The target, the flavodoxin-like domain of human NADPH-dependent diflavin oxidoreductase 1: LLVLFGSQTGTAQDVSERLGREARRRRLGCRVQALDSYPVVNLINEPLVIFVCATTGQGDPPDNMKNFWRFIFRKNLPSTALCQMDFAVLGLGDSSYAKFNFVAKKLHRRLLQLGGSALLPVCLGDDQHELGPDAAVDPWLRDLW

The starting antibody Fv: VH: QVQLQESGPGLVKPSETLSLTCTVSGFSHGFYIVHWVRQAPGKGLEWLGVILLGILTAYNTPFTSRLTISVDTSKNQFSLKLSSVTAADTAVYYCARTDLGKGIHWGQGTLVTVSS VL: EIVLTQSPDFQSVTPKEKVTITCRASQSVGNALHWYQQKPDQSPKLLIKHANKLASGIPSRFSGSGSGTDFTLTINSLEAEDAATYYCQQLDSYPITFGQGTKLEIK

The site centres on a hydrophobic patch formed by the target's strand residues L1, L48 and I50 and its loop from S117 to V122. Around it lie helices carrying L19, E22 and R26; H108, R109 and L112; and W140 and D143. At the start, heavy-chain F31 covers the strands, CDR-H2 lies against the L19 helix, and the light chain meets the loop. Numbering runs sequentially along each chain and follows no antibody scheme. Every structure and binding outcome here is computed, not measured.

Step 1 combines heavy-chain H35→V/L56→F with light-chain L91→H, and predicted affinity falls far below that of the start. Heavy-chain L56 originally rests against target L19, L90 and V137, while the other two positions graze the loop around L120. The variant cannot be placed reliably. A bulkier ring or a polar histidine may suit these nonpolar surfaces poorly, but the effects cannot be separated. The start remains the baseline.

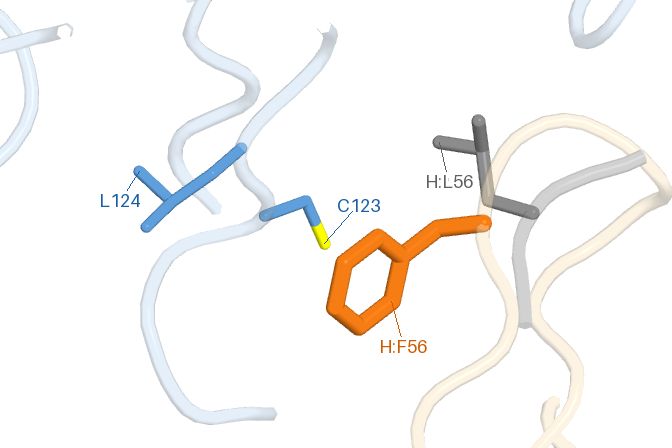
Heavy-chain L56→F near target C123 and L124, with the old binder laid onto the new pose, the old side chain gray, the new one orange and target residues blue. Dashes in these pictures mark polar contacts in a single prediction; the discussion ignores those that don't recur across predictions.

Step 2, heavy-chain I55→L in CDR-H2, leaves predicted binding essentially unchanged. Leucine keeps isoleucine's contacts with target L19 and E22 and also reaches W140 and L141. Elsewhere contacts are traded: heavy-chain T57 gains a hydrogen bond to target D134, while heavy-chain L53 loses its backbone bond to R26. Either aliphatic shape seems acceptable, and the baseline keeps isoleucine.

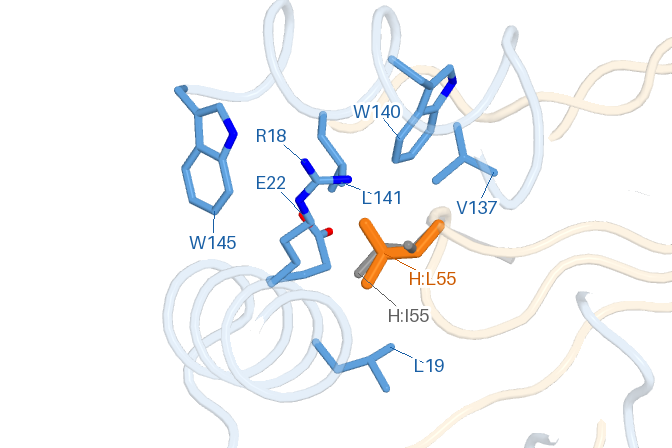
Heavy-chain I55→L with target L19, E22, W140 and L141.

In step 3, heavy-chain Y32→H/G54→S with light-chain Y94→W comes out behind in the prediction and is dropped. The tryptophan adds contact with target L120 and a hydrogen bond to the V122 backbone. However, heavy-chain H32 loses the tyrosine's bond and packing with target R26, and the serine makes only marginal contact. The pose shifts, and heavy-chain F31 leaves target L48 and L119. The heavy-chain losses plausibly outweigh the light-chain gains.

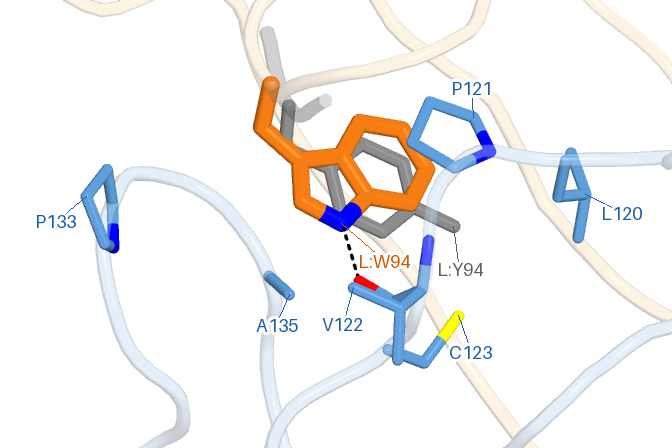
Light-chain Y94→W beside target L120, P121, V122 and C123.

Step 4 joins heavy-chain F31→M to light-chain D92→L/Y94→D and is predicted to impair binding severely, so the baseline stands. Two aromatic contacts go at once: heavy-chain F31 on the hydrophobic strands, and light-chain Y94 on target P121 to C123. Light-chain D92 is only peripheral beforehand. No dependable pose emerges, perhaps because flexible methionine and charged aspartate replace those broad rings poorly.

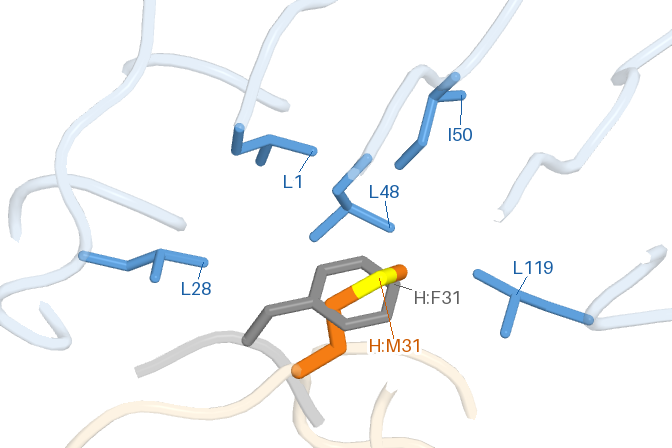
Heavy-chain F31→M among target L1, L28, L48, I50 and L119.

Step 5, heavy-chain L53→A/G54→P/I55→L, is predicted to destabilize the complex greatly and is set aside. In the baseline, this CDR-H2 stretch bonds through its backbone to target R26 and leans on L19 and E22; the variant has no clear binding mode. Since I55→L alone is neutral, suspicion falls on the shortened side chain at 53 or on proline restricting a backbone that glycine leaves free.

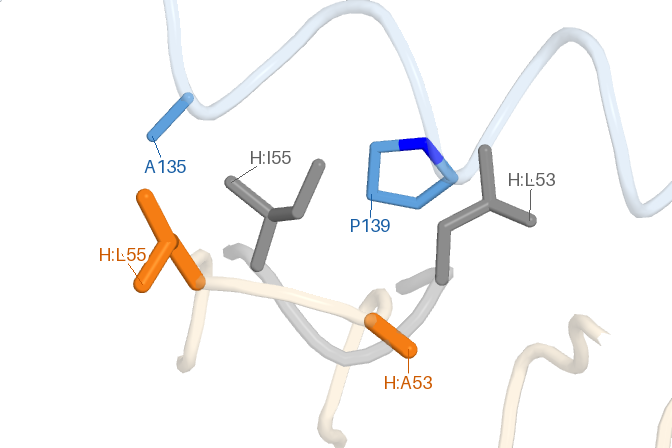
Heavy-chain L53→A/I55→L near target A135 and P139, with the old binder laid onto the new pose.

With step 6, light-chain H50→I, predicted affinity decreases sharply. This CDR-L2 histidine lies against target S117, and without it the antibody finds no reliable placement. A branched, nonpolar side chain probably fits this polar stretch of loop less well than a flat ring able to form hydrogen bonds. Histidine stays.

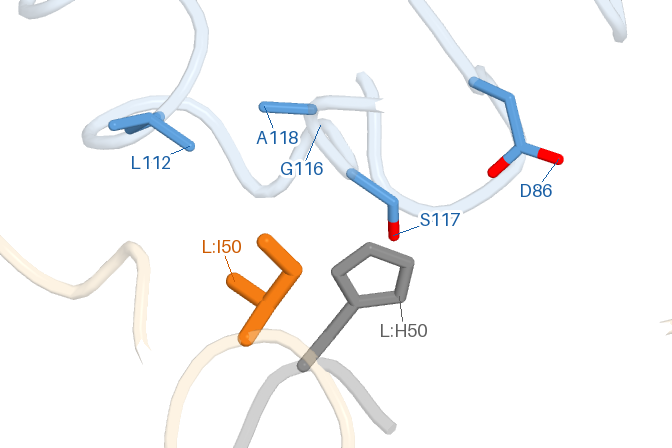
Light-chain H50→I with target D86, G116, S117 and A118.

Step 7 tries heavy-chain Y32→P/L53→A/G54→P/I55→L, which comes out far behind in the prediction and is discarded. It repeats step 5 and also removes the tyrosine that bonds to target R26. The pose is again uncertain, so distortion of the two loops by proline is only an inference.

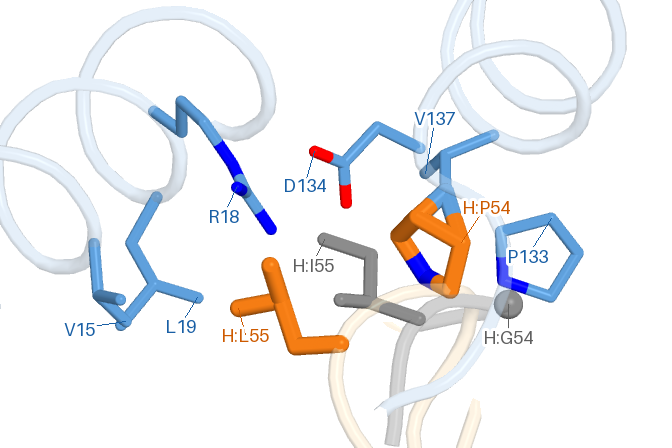
Heavy-chain G54→P/I55→L near target R18, L19, D134 and V137, with the old binder laid onto the new pose.

Step 8, light-chain G30→I in CDR-L1, is predicted to improve binding slightly. Glycine has no lasting contact, whereas isoleucine meets target R109 and L112, presumably matching the leucine and the arginine's aliphatic stem. As the pose shifts, light-chain A32 also reaches L112, and light-chain N31 and H50 bond to the backbones of target L112 and A118, respectively. This becomes the baseline.

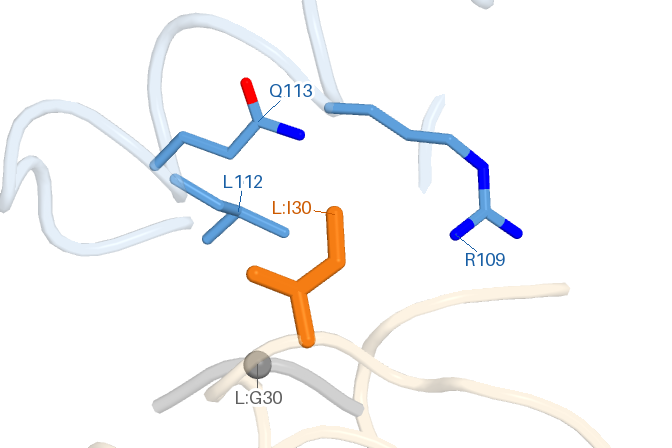
Light-chain G30→I beside target R109, L112 and Q113.

Step 9 pairs heavy-chain T57→Y with light-chain S28→A/N31→W, and predicted affinity drops steeply. Beforehand, light-chain N31 bonds to the target L112 backbone, heavy-chain T57 skims A136, and light-chain S28 has no stable partner. The variant yields no trustworthy pose. Losing the asparagine's bond or crowding from two large rings could be responsible, and none of the mutations is kept.

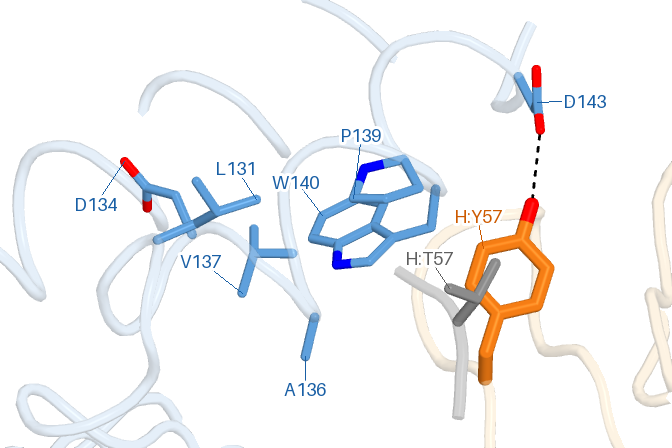
Heavy-chain T57→Y with target A136, V137, P139 and W140.

Step 10, light-chain S93→W in CDR-L3, comes out level in the prediction. Serine only brushes target P121, while tryptophan spreads over K105, V122 and L124. Meanwhile light-chain N31 loses its bond to target L112, and heavy-chain L100 leaves D86. The gains and losses apparently cancel, and the baseline is unchanged.

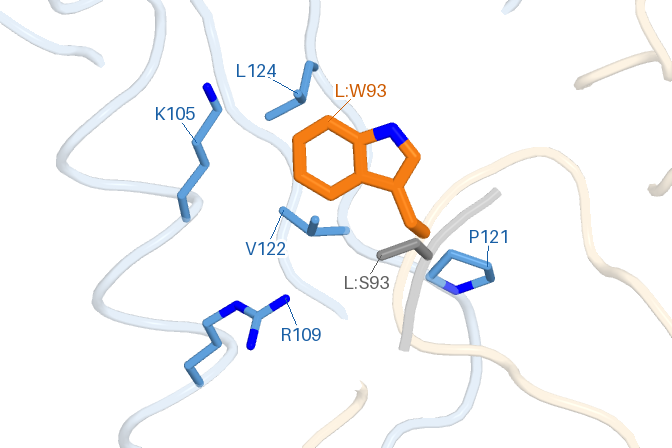
Light-chain S93→W near target K105, P121, V122 and L124.

In step 11, heavy-chain L53→Q with light-chain D92→Y/Y94→W is predicted to stabilize the complex, and all three enter the baseline. Light-chain position 92 exchanges a salt bridge with target R109 for packing across H108, R109 and L112. Light-chain W94 keeps target P121, trades C123 for L120 and bonds to the V122 backbone. In the shifted pose, heavy-chain Q53 rests against target R26 in place of the old backbone bond, and heavy-chain G30 bonds to the R26 backbone. Broader aromatic coverage may explain the gain, but no mutation is isolated, and Y94→W also belongs to the unfavorable step 3.

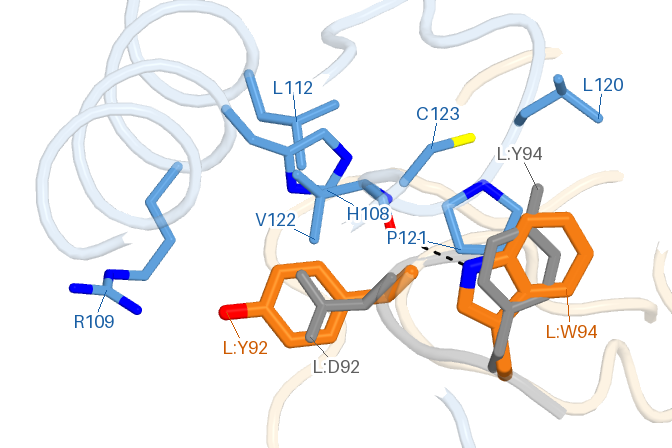
Light-chain D92→Y/Y94→W with target H108, R109, L112, L120, P121 and V122.

Step 12 introduces heavy-chain Y32→F/L100→P and light-chain S93→E, with no appreciable change in predicted affinity. Heavy-chain F32 reaches target R26, which the tyrosine no longer holds. The CDR-H3 proline keeps target L48 and adds L119, while the glutamate, like serine, hardly meets P121. This looks like an even exchange, as CDR-H1 also loses target A23 and L28, and the baseline holds.

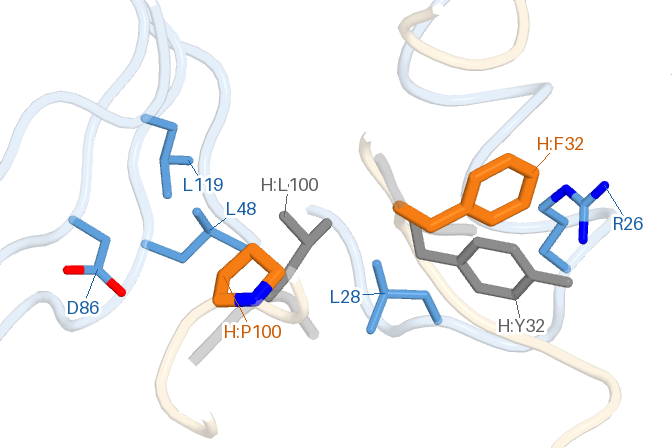
Heavy-chain Y32→F/L100→P with target R26, L48 and L119.

Step 13, heavy-chain G54→S/I55→V/T98→I with light-chain S93→E, is predicted to impair binding and is not retained. Heavy-chain I55 sits against target L19 and W140, but the shorter valine makes only glancing contacts, and heavy-chain I33 loses target L120. The other three mutated positions scarcely reach the target. Underfilling at 55 is a reasonable, unproven explanation.

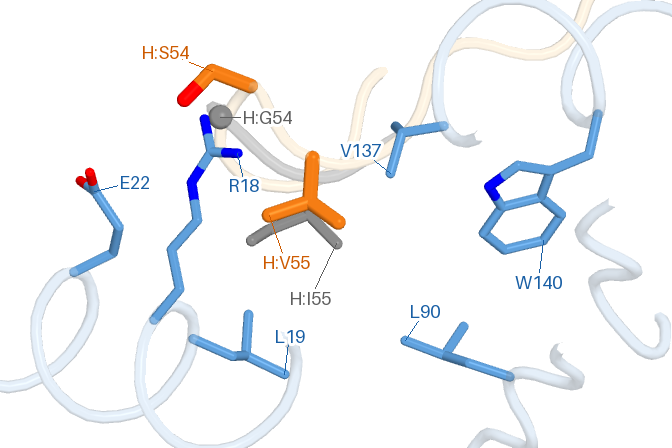
Heavy-chain G54→S/I55→V near target R18, L19, V137 and W140.

Step 14 combines heavy-chain Y32→F/L52→F/G54→S with light-chain S93→E and comes out slightly ahead in the prediction. Heavy-chain F52 reaches target I50, where leucine has no steady contact, and heavy-chain Q53 gains a hydrogen bond to R26. The other new side chains touch little or nothing. The ring at 52 is the likeliest contributor, though it is not tested alone. All four mutations carry forward.

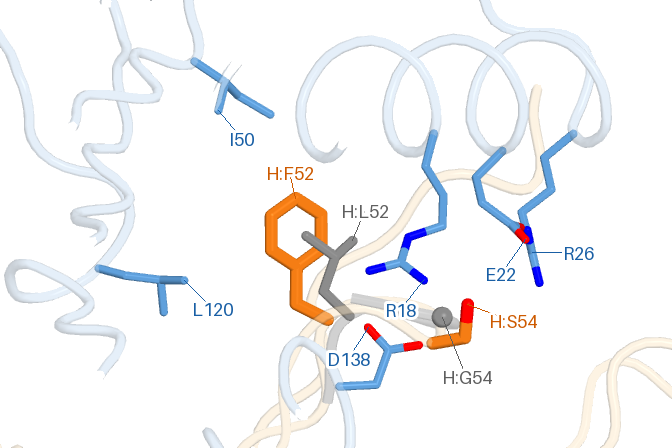
Heavy-chain L52→F/G54→S with target E22, R26, I50 and L120.

After step 15, light-chain W94→K, predicted binding is about the same. Lysine gives up packing on target L120 and P121, but bonds backbone to backbone with V122, meets L124 and forms a salt bridge with D126. Light-chain K49 loses its salt bridge with target D86. Charge pairing seems to offer a comparable alternative here, and the baseline keeps tryptophan.

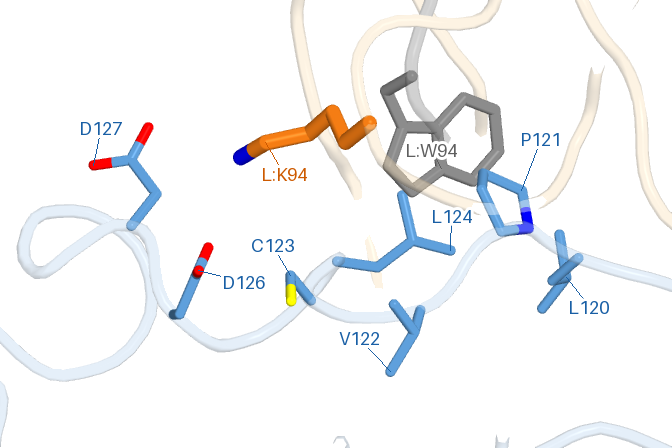
Light-chain W94→K beside target L120, P121, V122, L124 and D126.

With step 16, heavy-chain A58→K in CDR-H2, predicted affinity increases slightly, and the mutation is kept. Alanine has no consistent contact, and lysine only just reaches target D138, while light-chain I30 loses Q113. Attraction to the aspartate is possible, but the contacts do not clearly explain the gain.

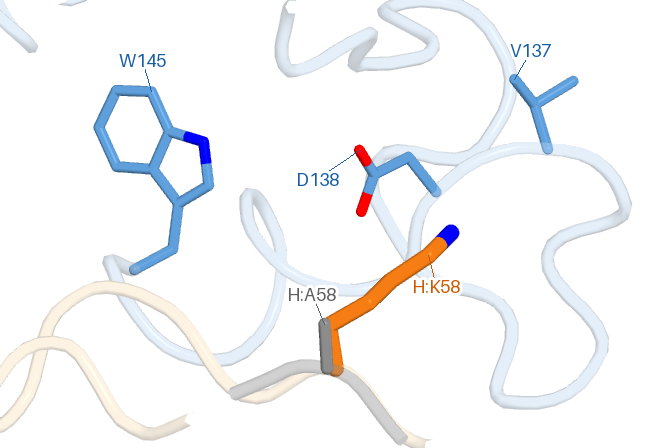
Heavy-chain A58→K near target V137, D138 and W145.

The best design carries heavy-chain Y32→F/L52→F/L53→Q/G54→S/A58→K and light-chain G30→I/D92→Y/S93→E/Y94→W. It comes out far ahead of the start in the prediction, with a confidently modelled interface.

Its sequence: VH: QVQLQESGPGLVKPSETLSLTCTVSGFSHGFFIVHWVRQAPGKGLEWLGVIFQSILTKYNTPFTSRLTISVDTSKNQFSLKLSSVTAADTAVYYCARTDLGKGIHWGQGTLVTVSS VL: EIVLTQSPDFQSVTPKEKVTITCRASQSVINALHWYQQKPDQSPKLLIKHANKLASGIPSRFSGSGSGTDFTLTINSLEAEDAATYYCQQLYEWPITFGQGTKLEIK

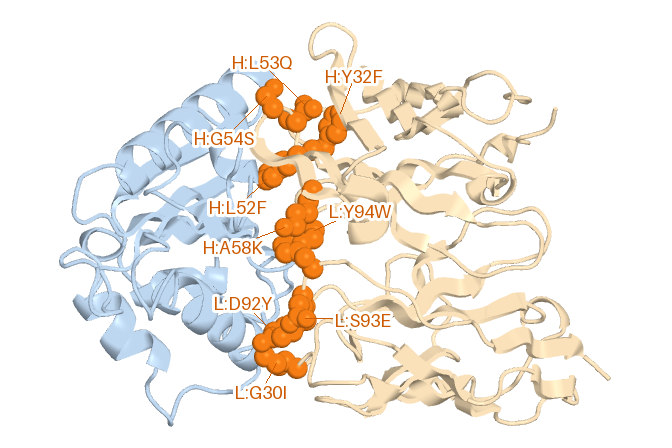
The final complex, with the target pale blue, the binder pale orange and side chains that differ from the start as orange spheres.

The predictions favor broad nonpolar coverage of this target, edged with hydrogen bonds to its backbone. On the heavy chain, that means aromatic F31 near target L1, A23 and L28, aromatic F52 on I50, and isoleucine or leucine at 55 against L19. Heavy-chain I33, L56 and L100 add aliphatic packing, while heavy-chain G30, Q53 and S54 surround target R26. On the light chain, hydrophobic I30 and aromatic Y92 cover the target's R109 and L112, and polar N31, H50 and K53 bond to its backbone. Light-chain position 94 accepts tryptophan on target L120 and P121, or lysine directed at D126.

The clearest thing to avoid is isoleucine in place of light-chain H50. On the weaker evidence of combined mutations, the predictions also disfavor proline at heavy-chain 54, a shorter side chain at heavy-chain 55, large rings at heavy-chain 56 or 57 or light-chain 31, and removing the rings at heavy-chain 31 and light-chain 94 together.